# Mutating an antibody Fv against a bacterial DUF4258 domain-containing protein

Our target is a bacterial DUF4258 domain-containing protein: MNYDTIRQCVQGCRFTDHARREMETEPLGRISVDEILGVLDSGGIIEEYPDDGPYPSCLIFGRTQEGRPLHVVCAPVVDEGRLIIITVYQPDPARWEADWRRRKVR

We start from this antibody Fv: VH: EVQLVQSGAEVKKPGASVKVSCKASGYTFTDRAMHWVRQAPGQGLEWIGYINLLIGRTTYRRKFQGRVTMTADTSTSTVYMELSSLRSEDTAVYYCARAKSLLLPFSPFDYWGQGTLVTVSS VL: DVQVTQSPSSLSASVGDRVTITCRSSQSVDEFDGVDLLSWYLHKPGKAPQLLIYEASKRASGVPDRFSGSGSGTDFTLTISSLQPEDFATYYCQQTKSEPLTFGQGTKVEIK

The two are predicted to dock like this:
Amino acid sequence: MNYDTIRQCVQGCRFTDHARREMETEPLGRISVDEILGVLDSGGIIEEYPDDGPYPSCLIFGRTQEGRPLHVVCAPVVDEGRLIIITVYQPDPARWEADWRRRKVR
Amino acid sequence: EVQLVQSGAEVKKPGASVKVSCKASGYTFTDRAMHWVRQAPGQGLEWIGYINLLIGRTTYRRKFQGRVTMTADTSTSTVYMELSSLRSEDTAVYYCARAKSLLLPFSPFDYWGQGTLVTVSS
Amino acid sequence: DVQVTQSPSSLSASVGDRVTITCRSSQSVDEFDGVDLLSWYLHKPGKAPQLLIYEASKRASGVPDRFSGSGSGTDFTLTISSLQPEDFATYYCQQTKSEPLTFGQGTKVEIK
């Protein structure tokens, strides 16, 4: 999938119960809907999961206006113009390289 | 050929800890979350939590928060669940179970380990 | 928390019978506008549980077509169209929409 697909679906953005819980309980501070929407607008796909179900999903990296690095997992449902936000988190520096795009080898 | 092979049965005293292993084979180990589920005698299945190696997150059911730790060793494709401050009500068969999907609690569990009996008795 | 409740708790049946088990969740398990995050498992003593149905109605790989799932929202049904000797087991539904993930209490299907 390409990023234009993500942008097409952002107006129909919907959060899973898991995503809402992760937003409220993020150890480095609550994540707001506005932060997520900003990351979706300015960020980029760093991984794709074409075999994920019920819909193919992807991992997006971007920074909030305040410079906060976020990872957003989402699934575009193109036929319905909907973007399902599956989860969101601030990436752990123990698992991600300083660019927040490449996984550390462990 | 996906297989999840768990460590053997354990007998523990109250107050001790137990660490159960689950060795995975037949798939790319870090691609799927691993869940843990237990069944006490005469009871149903109870979800404990999961570790997601792809995104580096763990989530524990609230009743186990503070007593359970899930870790992984990618070099041996093994997940561990450690439960501390054991009580008699922790006597159960403990299962590891692989998420069918890469990322999340949406996923059913398509492959299960054989189970590990943990008995907590005085 | 989302509670899931199965009915009946147990039943007796003969080989060849049609068996129906219901699962009711305390909240809708619908996600993605029509994807119900409800699964069914078979569990025999001394063996690992086996996934039968996911997303309310999809059969897992290798599961015989005598097993079917139906329902939406809060009310779900597992049907075994013609019970076979290997089907005597305990069946569990599971919701995976919301943490904590929760299982029904189980339905034991026994030989009559």

The structures and outcomes here are computed rather than measured, so take every effect on binding as a prediction.

## L:Phe32Leu and L:Ser98Ala

We number each chain sequentially, marking the antibody's heavy and light chains H: and L: and leaving target residues unprefixed. In the parent, our best design so far, L:Phe32 rests against Pro54, Tyr55 and Ile84, while L:Ser98 hydrogen-bonds to Asp17. With both mutations, the modelled interaction gets weaker. Leucine keeps the ring's partners, but alanine has no hydroxyl for Asp17, which may be the cost.

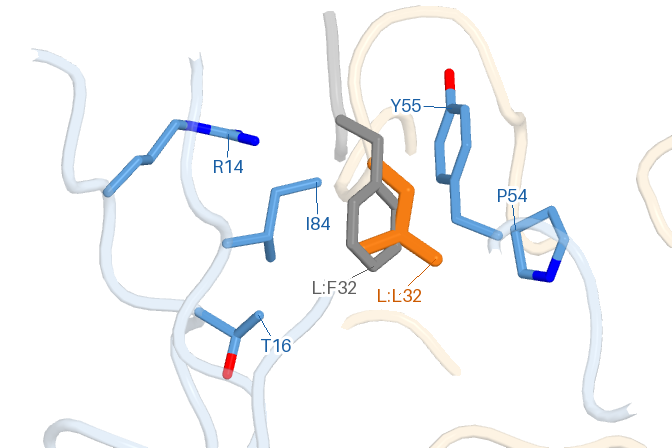
L:Phe32Leu near Pro54, Tyr55 and Ile84, with the old side chain gray, the new one orange and target residues blue. The close-ups each come from a single predicted structure, whose polar contacts are dashed; the text follows the consensus of the predictions, so the two can differ.

## H:Pro105Leu and L:Lys97Tyr

H:Pro105, in CDR-H3, lies against His18, and L:Lys97 grazes Asp17. This candidate is inferior by the score. Leucine finds no lasting partner, and tyrosine still only brushes Asp17. Losing proline may cost both the His18 contact and some loop rigidity.

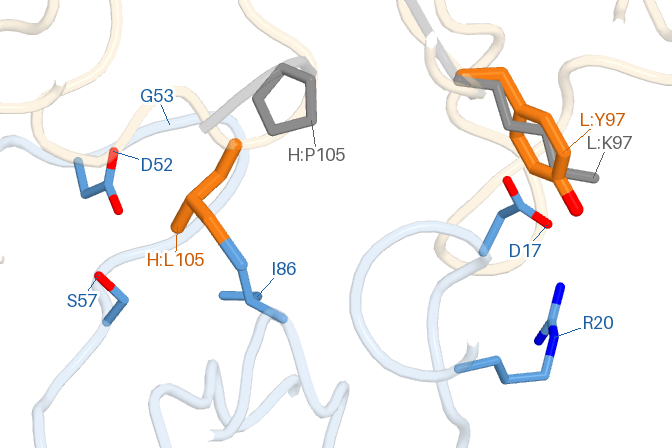
H:Pro105Leu and L:Lys97Tyr with Asp17, Asp52 and Ile86, the old binder overlaid on the new pose.

## H:Tyr50Leu and H:Gly56Ser

In CDR-H2, H:Tyr50 just reaches His18, and H:Gly56 skims Arg95. The modelled interaction stays about the same. Serine hydrogen-bonds to Arg95, while leucine makes no stable contact. These changes may be minor, or they may cancel.

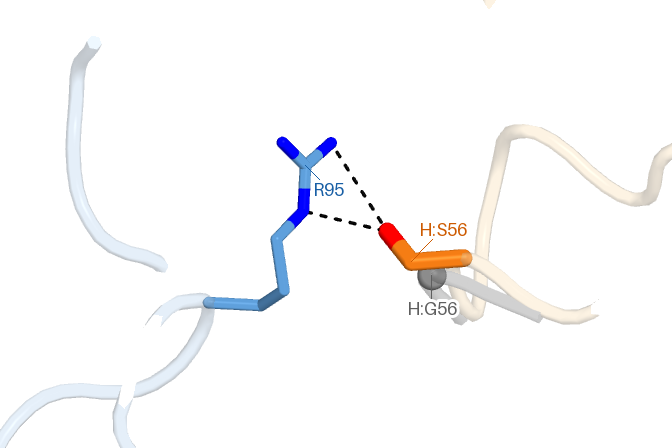
H:Gly56Ser beside Arg95.

## H:Gly56Ile and L:Ser98Lys

Now we replace the glycine near Arg95 and the serine bonded to Asp17. The result is a weaker modelled interaction. Isoleucine leans on Arg95, but lysine fails to engage Asp17 despite its opposite charge. A short hydroxyl side chain probably fits there better.

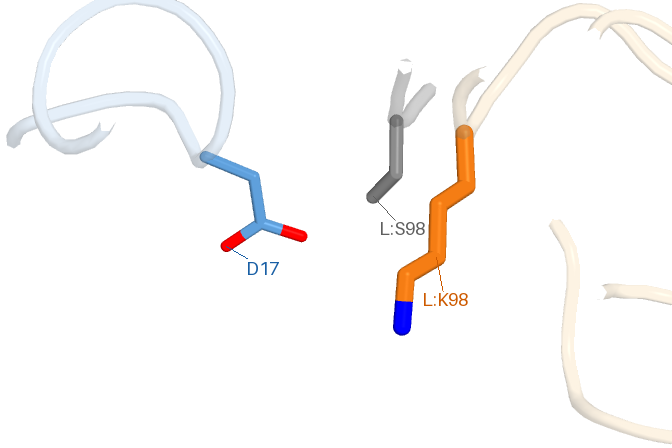
L:Ser98Lys with Asp17.

## H:Tyr50Leu and H:Leu54Glu

H:Tyr50 sits at the edge of His18, while H:Leu54 contacts Arg103 through packing and a backbone hydrogen bond. By the score, little changes. Position 50 disengages, and glutamate substitutes a salt bridge to Arg103 for leucine's contacts, apparently an even trade.

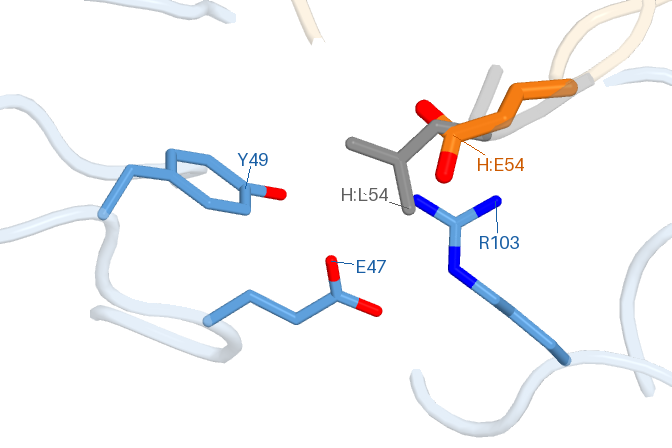
H:Leu54Glu among Glu47, Tyr49 and Arg103.

## H:Gly56Asp and H:Arg57Lys

H:Gly56 hardly meets Arg95, whereas H:Arg57 forms salt bridges with Glu22 and Glu26. The candidate comes out roughly level with the parent. Aspartate pairs with Arg95 and Arg106, but lysine retains only Glu22. Lacking arginine's broad charged group, it may give back what aspartate gains.

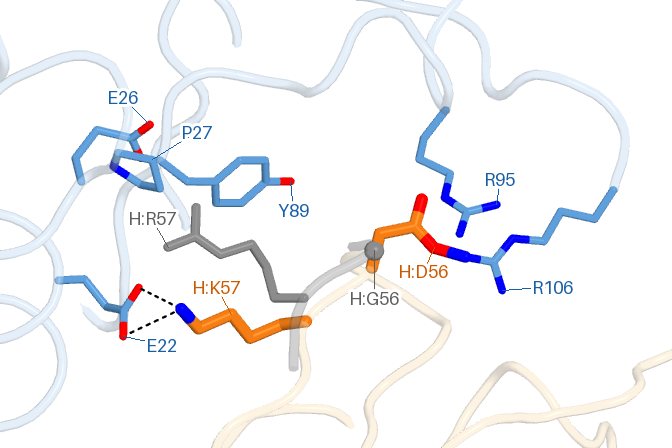
H:Arg57Lys and H:Gly56Asp with Glu22, Glu26, Arg95 and Arg106.

## H:Tyr50His and L:Lys97Arg

Both old residues make glancing contacts, H:Tyr50 with His18 and L:Lys97 with Asp17. The modelled interaction holds steady. Histidine has no firm partner, and arginine forms a salt bridge with Asp17. Such bridges can add little when water competes for the charges.

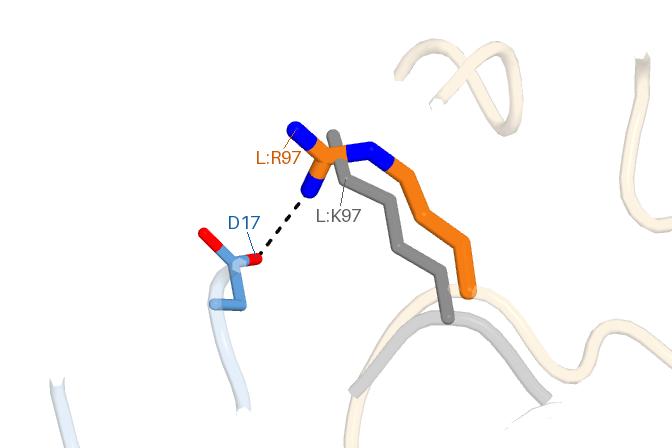
L:Lys97Arg beside Asp17.

## H:Leu104Ser and L:Val35Leu

H:Leu104 nestles against His18, Ile86 and Thr87, and L:Val35 touches Pro54. We see no real change in the score. Serine's backbone bonds to Asp52 and its hydroxyl to the Gly53 backbone, while leucine keeps Pro54. Polar contacts seem to offset the lost packing.

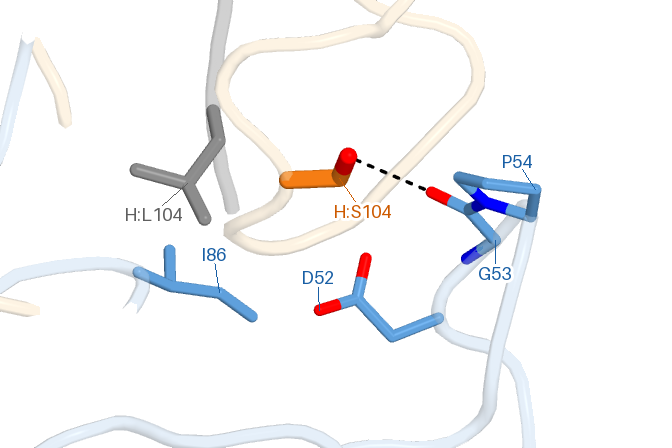
H:Leu104Ser near Asp52, Gly53 and Ile86, the old binder overlaid on the new pose.

## L:Asp30Gly and L:Ser98Ala

L:Asp30 has no persistent target contact, and L:Ser98 bonds to Asp17. This pair is far inferior by the score. The complex cannot be placed reliably, so contacts offer no explanation. Since the same alanine did less harm earlier, glycine may be loosening CDR-L1.

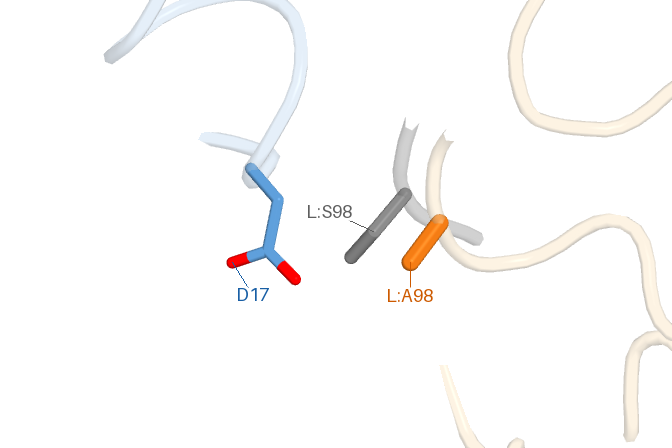
L:Ser98Ala with Asp17.

## L:Lys97Tyr and L:Ser98Arg

These CDR-L3 neighbours both face Asp17, the lysine loosely and the serine through its hydrogen bond. The modelled interaction weakens. Tyrosine now hydrogen-bonds to Asp17 and arginine forms a salt bridge with it, yet packing is lost at Tyr49, Arg82 and Arg21. Accommodating the bulk may disturb the wider fit.

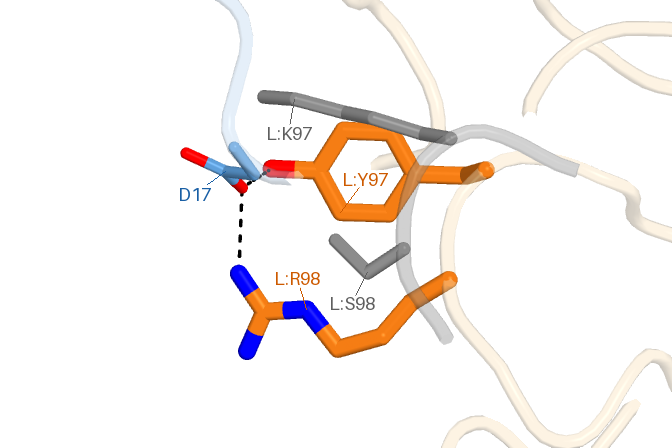
L:Ser98Arg and L:Lys97Tyr around Asp17.

## L:Glu31Tyr and L:Ser98Arg

L:Glu31 pairs with Arg14, touches Thr16 and sits near the like-charged Asp17, the partner of L:Ser98. By the score, the candidate is inferior. Arginine bridges to Asp17, while tyrosine gives up Arg14 and covers Thr16, Pro54, Tyr55 and Ile84. It takes Pro54 and Tyr55 from L:Phe32, so its packing may add too little to cover the loss of serine.

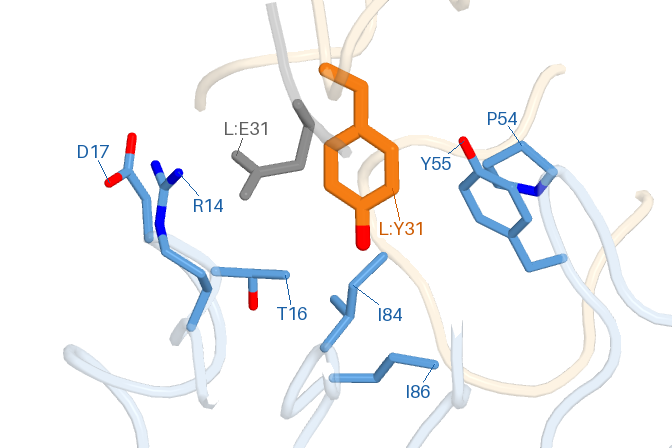
L:Glu31Tyr among Arg14, Thr16, Pro54, Tyr55 and Ile84.

## H:Leu54His and L:Glu31Phe

H:Leu54 lies along Arg103, and L:Glu31 engages Arg14 and Thr16. The modelled interaction is essentially unchanged. Histidine hydrogen-bonds to Glu47, Tyr49 and Arg103, and phenylalanine settles on Thr16, Pro54, Tyr55 and Ile84. But both L:Glu31 and L:Asp33 lose their salt bridges to Arg14, perhaps cancelling the gains.

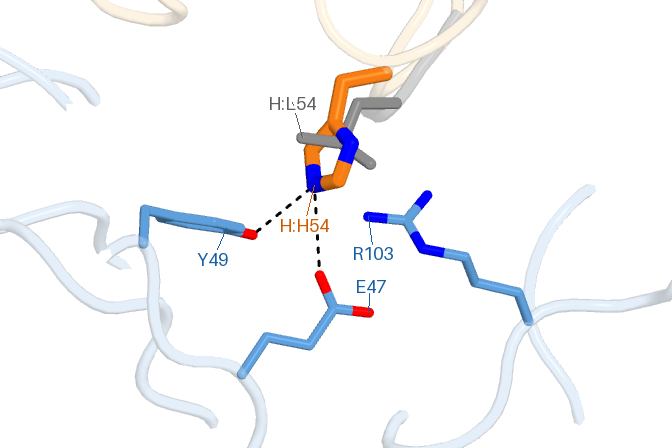
H:Leu54His with Glu47, Tyr49 and Arg103.

## H:Leu104His and L:Phe32Leu

H:Leu104 touches His18, Ile86 and Thr87, while L:Phe32 covers Pro54, Tyr55 and Ile84. Candidate and parent score about alike. Histidine keeps Ile86 and turns toward Asp52, Gly53 and Pro54, and leucine preserves the ring's contacts. That tolerance points to L:Ser98Ala as the likelier problem in our first candidate.

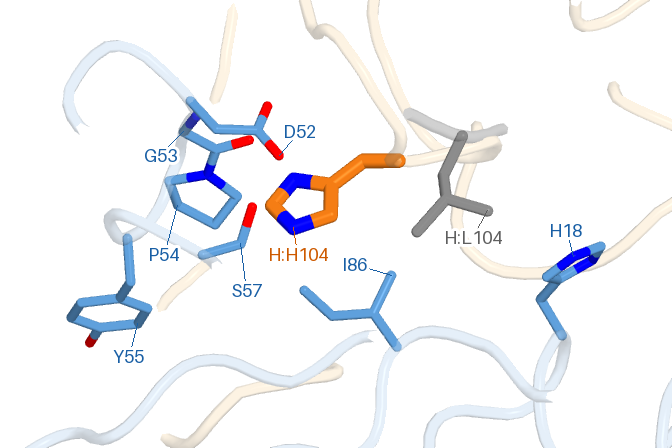
H:Leu104His among His18, Asp52, Gly53, Pro54 and Ile86.

## H:Leu104His and L:Gly34Leu

Again we replace the leucine against His18, Ile86 and Thr87, this time along with L:Gly34, which has no settled contact. The modelled interaction gets much stronger, and this candidate becomes the parent.

Histidine rests on Ile86, while L:Leu34 reaches Tyr55, Val77, Glu80 and Ile84. Nearby, L:Glu31 gains a hydrogen bond to Tyr55 and no longer crowds Asp17. The histidine brought no gain in its previous pairing, so the likely driver is leucine covering a largely hydrophobic patch that glycine cannot reach, though the mutations may cooperate.

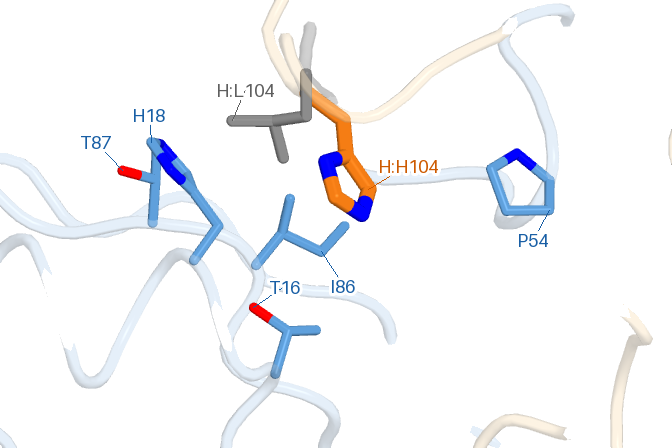
H:Leu104His with His18, Ile86 and Thr87.

## H:Thr28Tyr and L:Glu55Trp

In the new parent, H:Thr28 contacts Arg106 and L:Glu55 lies against Pro54. These mutations give a weaker modelled interaction. Tryptophan spans Gly53 and Pro54, but tyrosine scarcely reaches Arg106, and L:Glu31 lets go of Tyr55. The large rings may shift how the target's loop is seated.

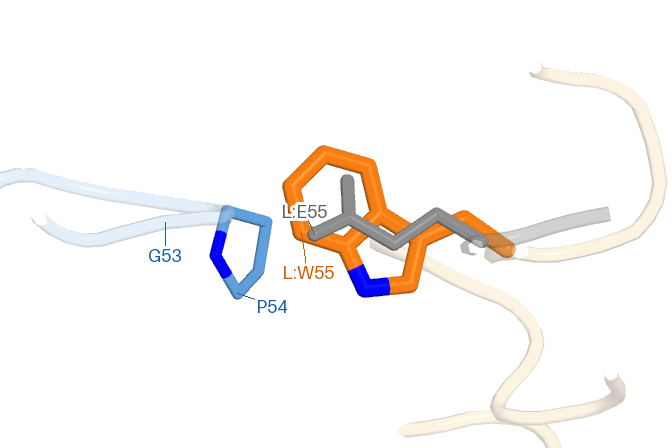
L:Glu55Trp beside Gly53 and Pro54.

## H:Ser101Leu and L:Glu55Val

H:Ser101 hydrogen-bonds to Asp52 and the Gly53 backbone, next to where L:Glu55 meets Pro54. The modelled interaction gets much weaker. Leucine touches serine's partners but cannot supply its bonds, valine loses Pro54, and L:Glu31 again releases Tyr55. Covering Asp52 with a nonpolar group is plausibly costly, although neither mutation is tested alone.

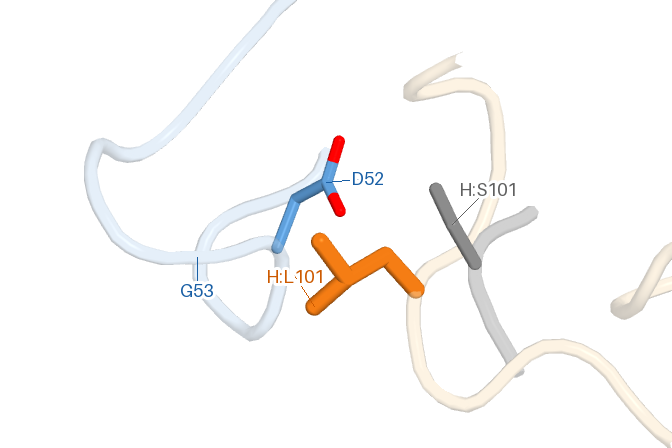
H:Ser101Leu beside Asp52 and Gly53.

## H:Leu54Arg and H:Gly56Asp

H:Leu54 rests on Arg103, and H:Gly56 brushes Arg95. The score marks this candidate as inferior. Arginine bridges to Glu47 and aspartate to Arg95, but the new arginine also approaches Arg103, and H:Ser101 loses its bond to Asp52. The aspartate was tolerated in an earlier pairing, so repulsion between the arginines is a reasonable suspect.

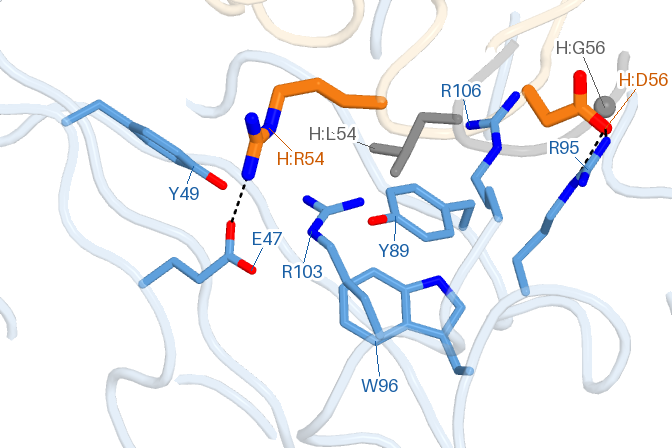
H:Leu54Arg and H:Gly56Asp among Glu47, Tyr49, Arg95 and Arg103.

## H:Leu103Thr and H:Phe106Leu

In CDR-H3, H:Leu103 sits against Tyr49 and Val73, and H:Phe106 against Asp17 and His18. This candidate is superior by the score, and we keep both mutations. Threonine preserves the packing and adds side-chain and backbone hydrogen bonds to Asp52, while leucine retains His18. Threonine's mix of methyl and hydroxyl seems suited to this partly polar site, but we cannot separate the two contributions.

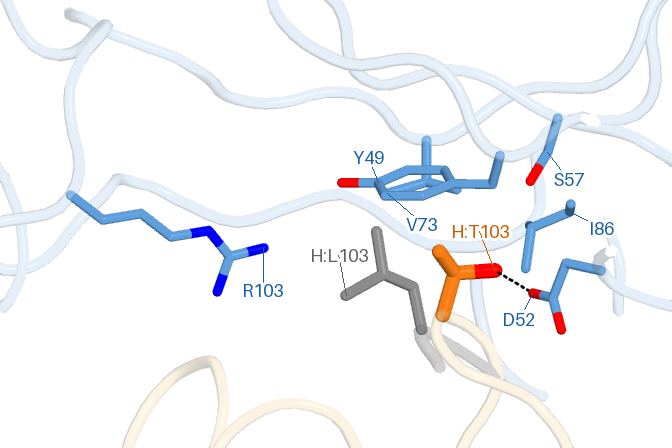
H:Leu103Thr with Tyr49, Asp52 and Val73.

## What this target wants

That candidate is the best overall, far superior to the start by the score. It carries H:Leu103Thr, H:Leu104His, H:Phe106Leu and L:Gly34Leu: VH: EVQLVQSGAEVKKPGASVKVSCKASGYTFTDRAMHWVRQAPGQGLEWIGYINLLIGRTTYRRKFQGRVTMTADTSTSTVYMELSSLRSEDTAVYYCARAKSLTHPLSPFDYWGQGTLVTVSS VL: DVQVTQSPSSLSASVGDRVTITCRSSQSVDEFDLVDLLSWYLHKPGKAPQLLIYEASKRASGVPDRFSGSGSGTDFTLTISSLQPEDFATYYCQQTKSEPLTFGQGTKVEIK

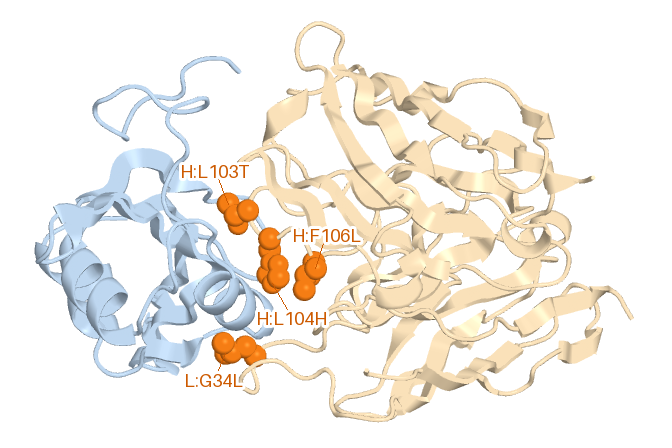
The whole final complex, with the target pale blue, the binder pale orange and side chains that differ from the start as orange spheres.

The predictions favor a binder that holds the target's loop from Asp52 to Tyr55 with both chains. Small hydroxyl side chains at H:101 and H:103 bond to Asp52. A hydrophobic side chain at L:34 covers Tyr55 and Val77, supported by L:Glu31 on Tyr55 and by L:Val35 and L:Glu55 on Pro54.

Elsewhere, they favor serine at L:98 for Asp17, since every candidate replacing it is inferior, and probably proline at H:105 for His18. H:Arg57 and L:Glu99 supply complementary charges for Glu26 and Arg21, while H:50 and H:104 accept varied side chains.

They argue against glycine at L:30, a positive charge beside Arg103, and nonpolar replacements at H:101 or L:55, though each warning rests on paired mutations. In these models, a new hydrogen bond or salt bridge tends to bring little when it displaces contacts the binder already has.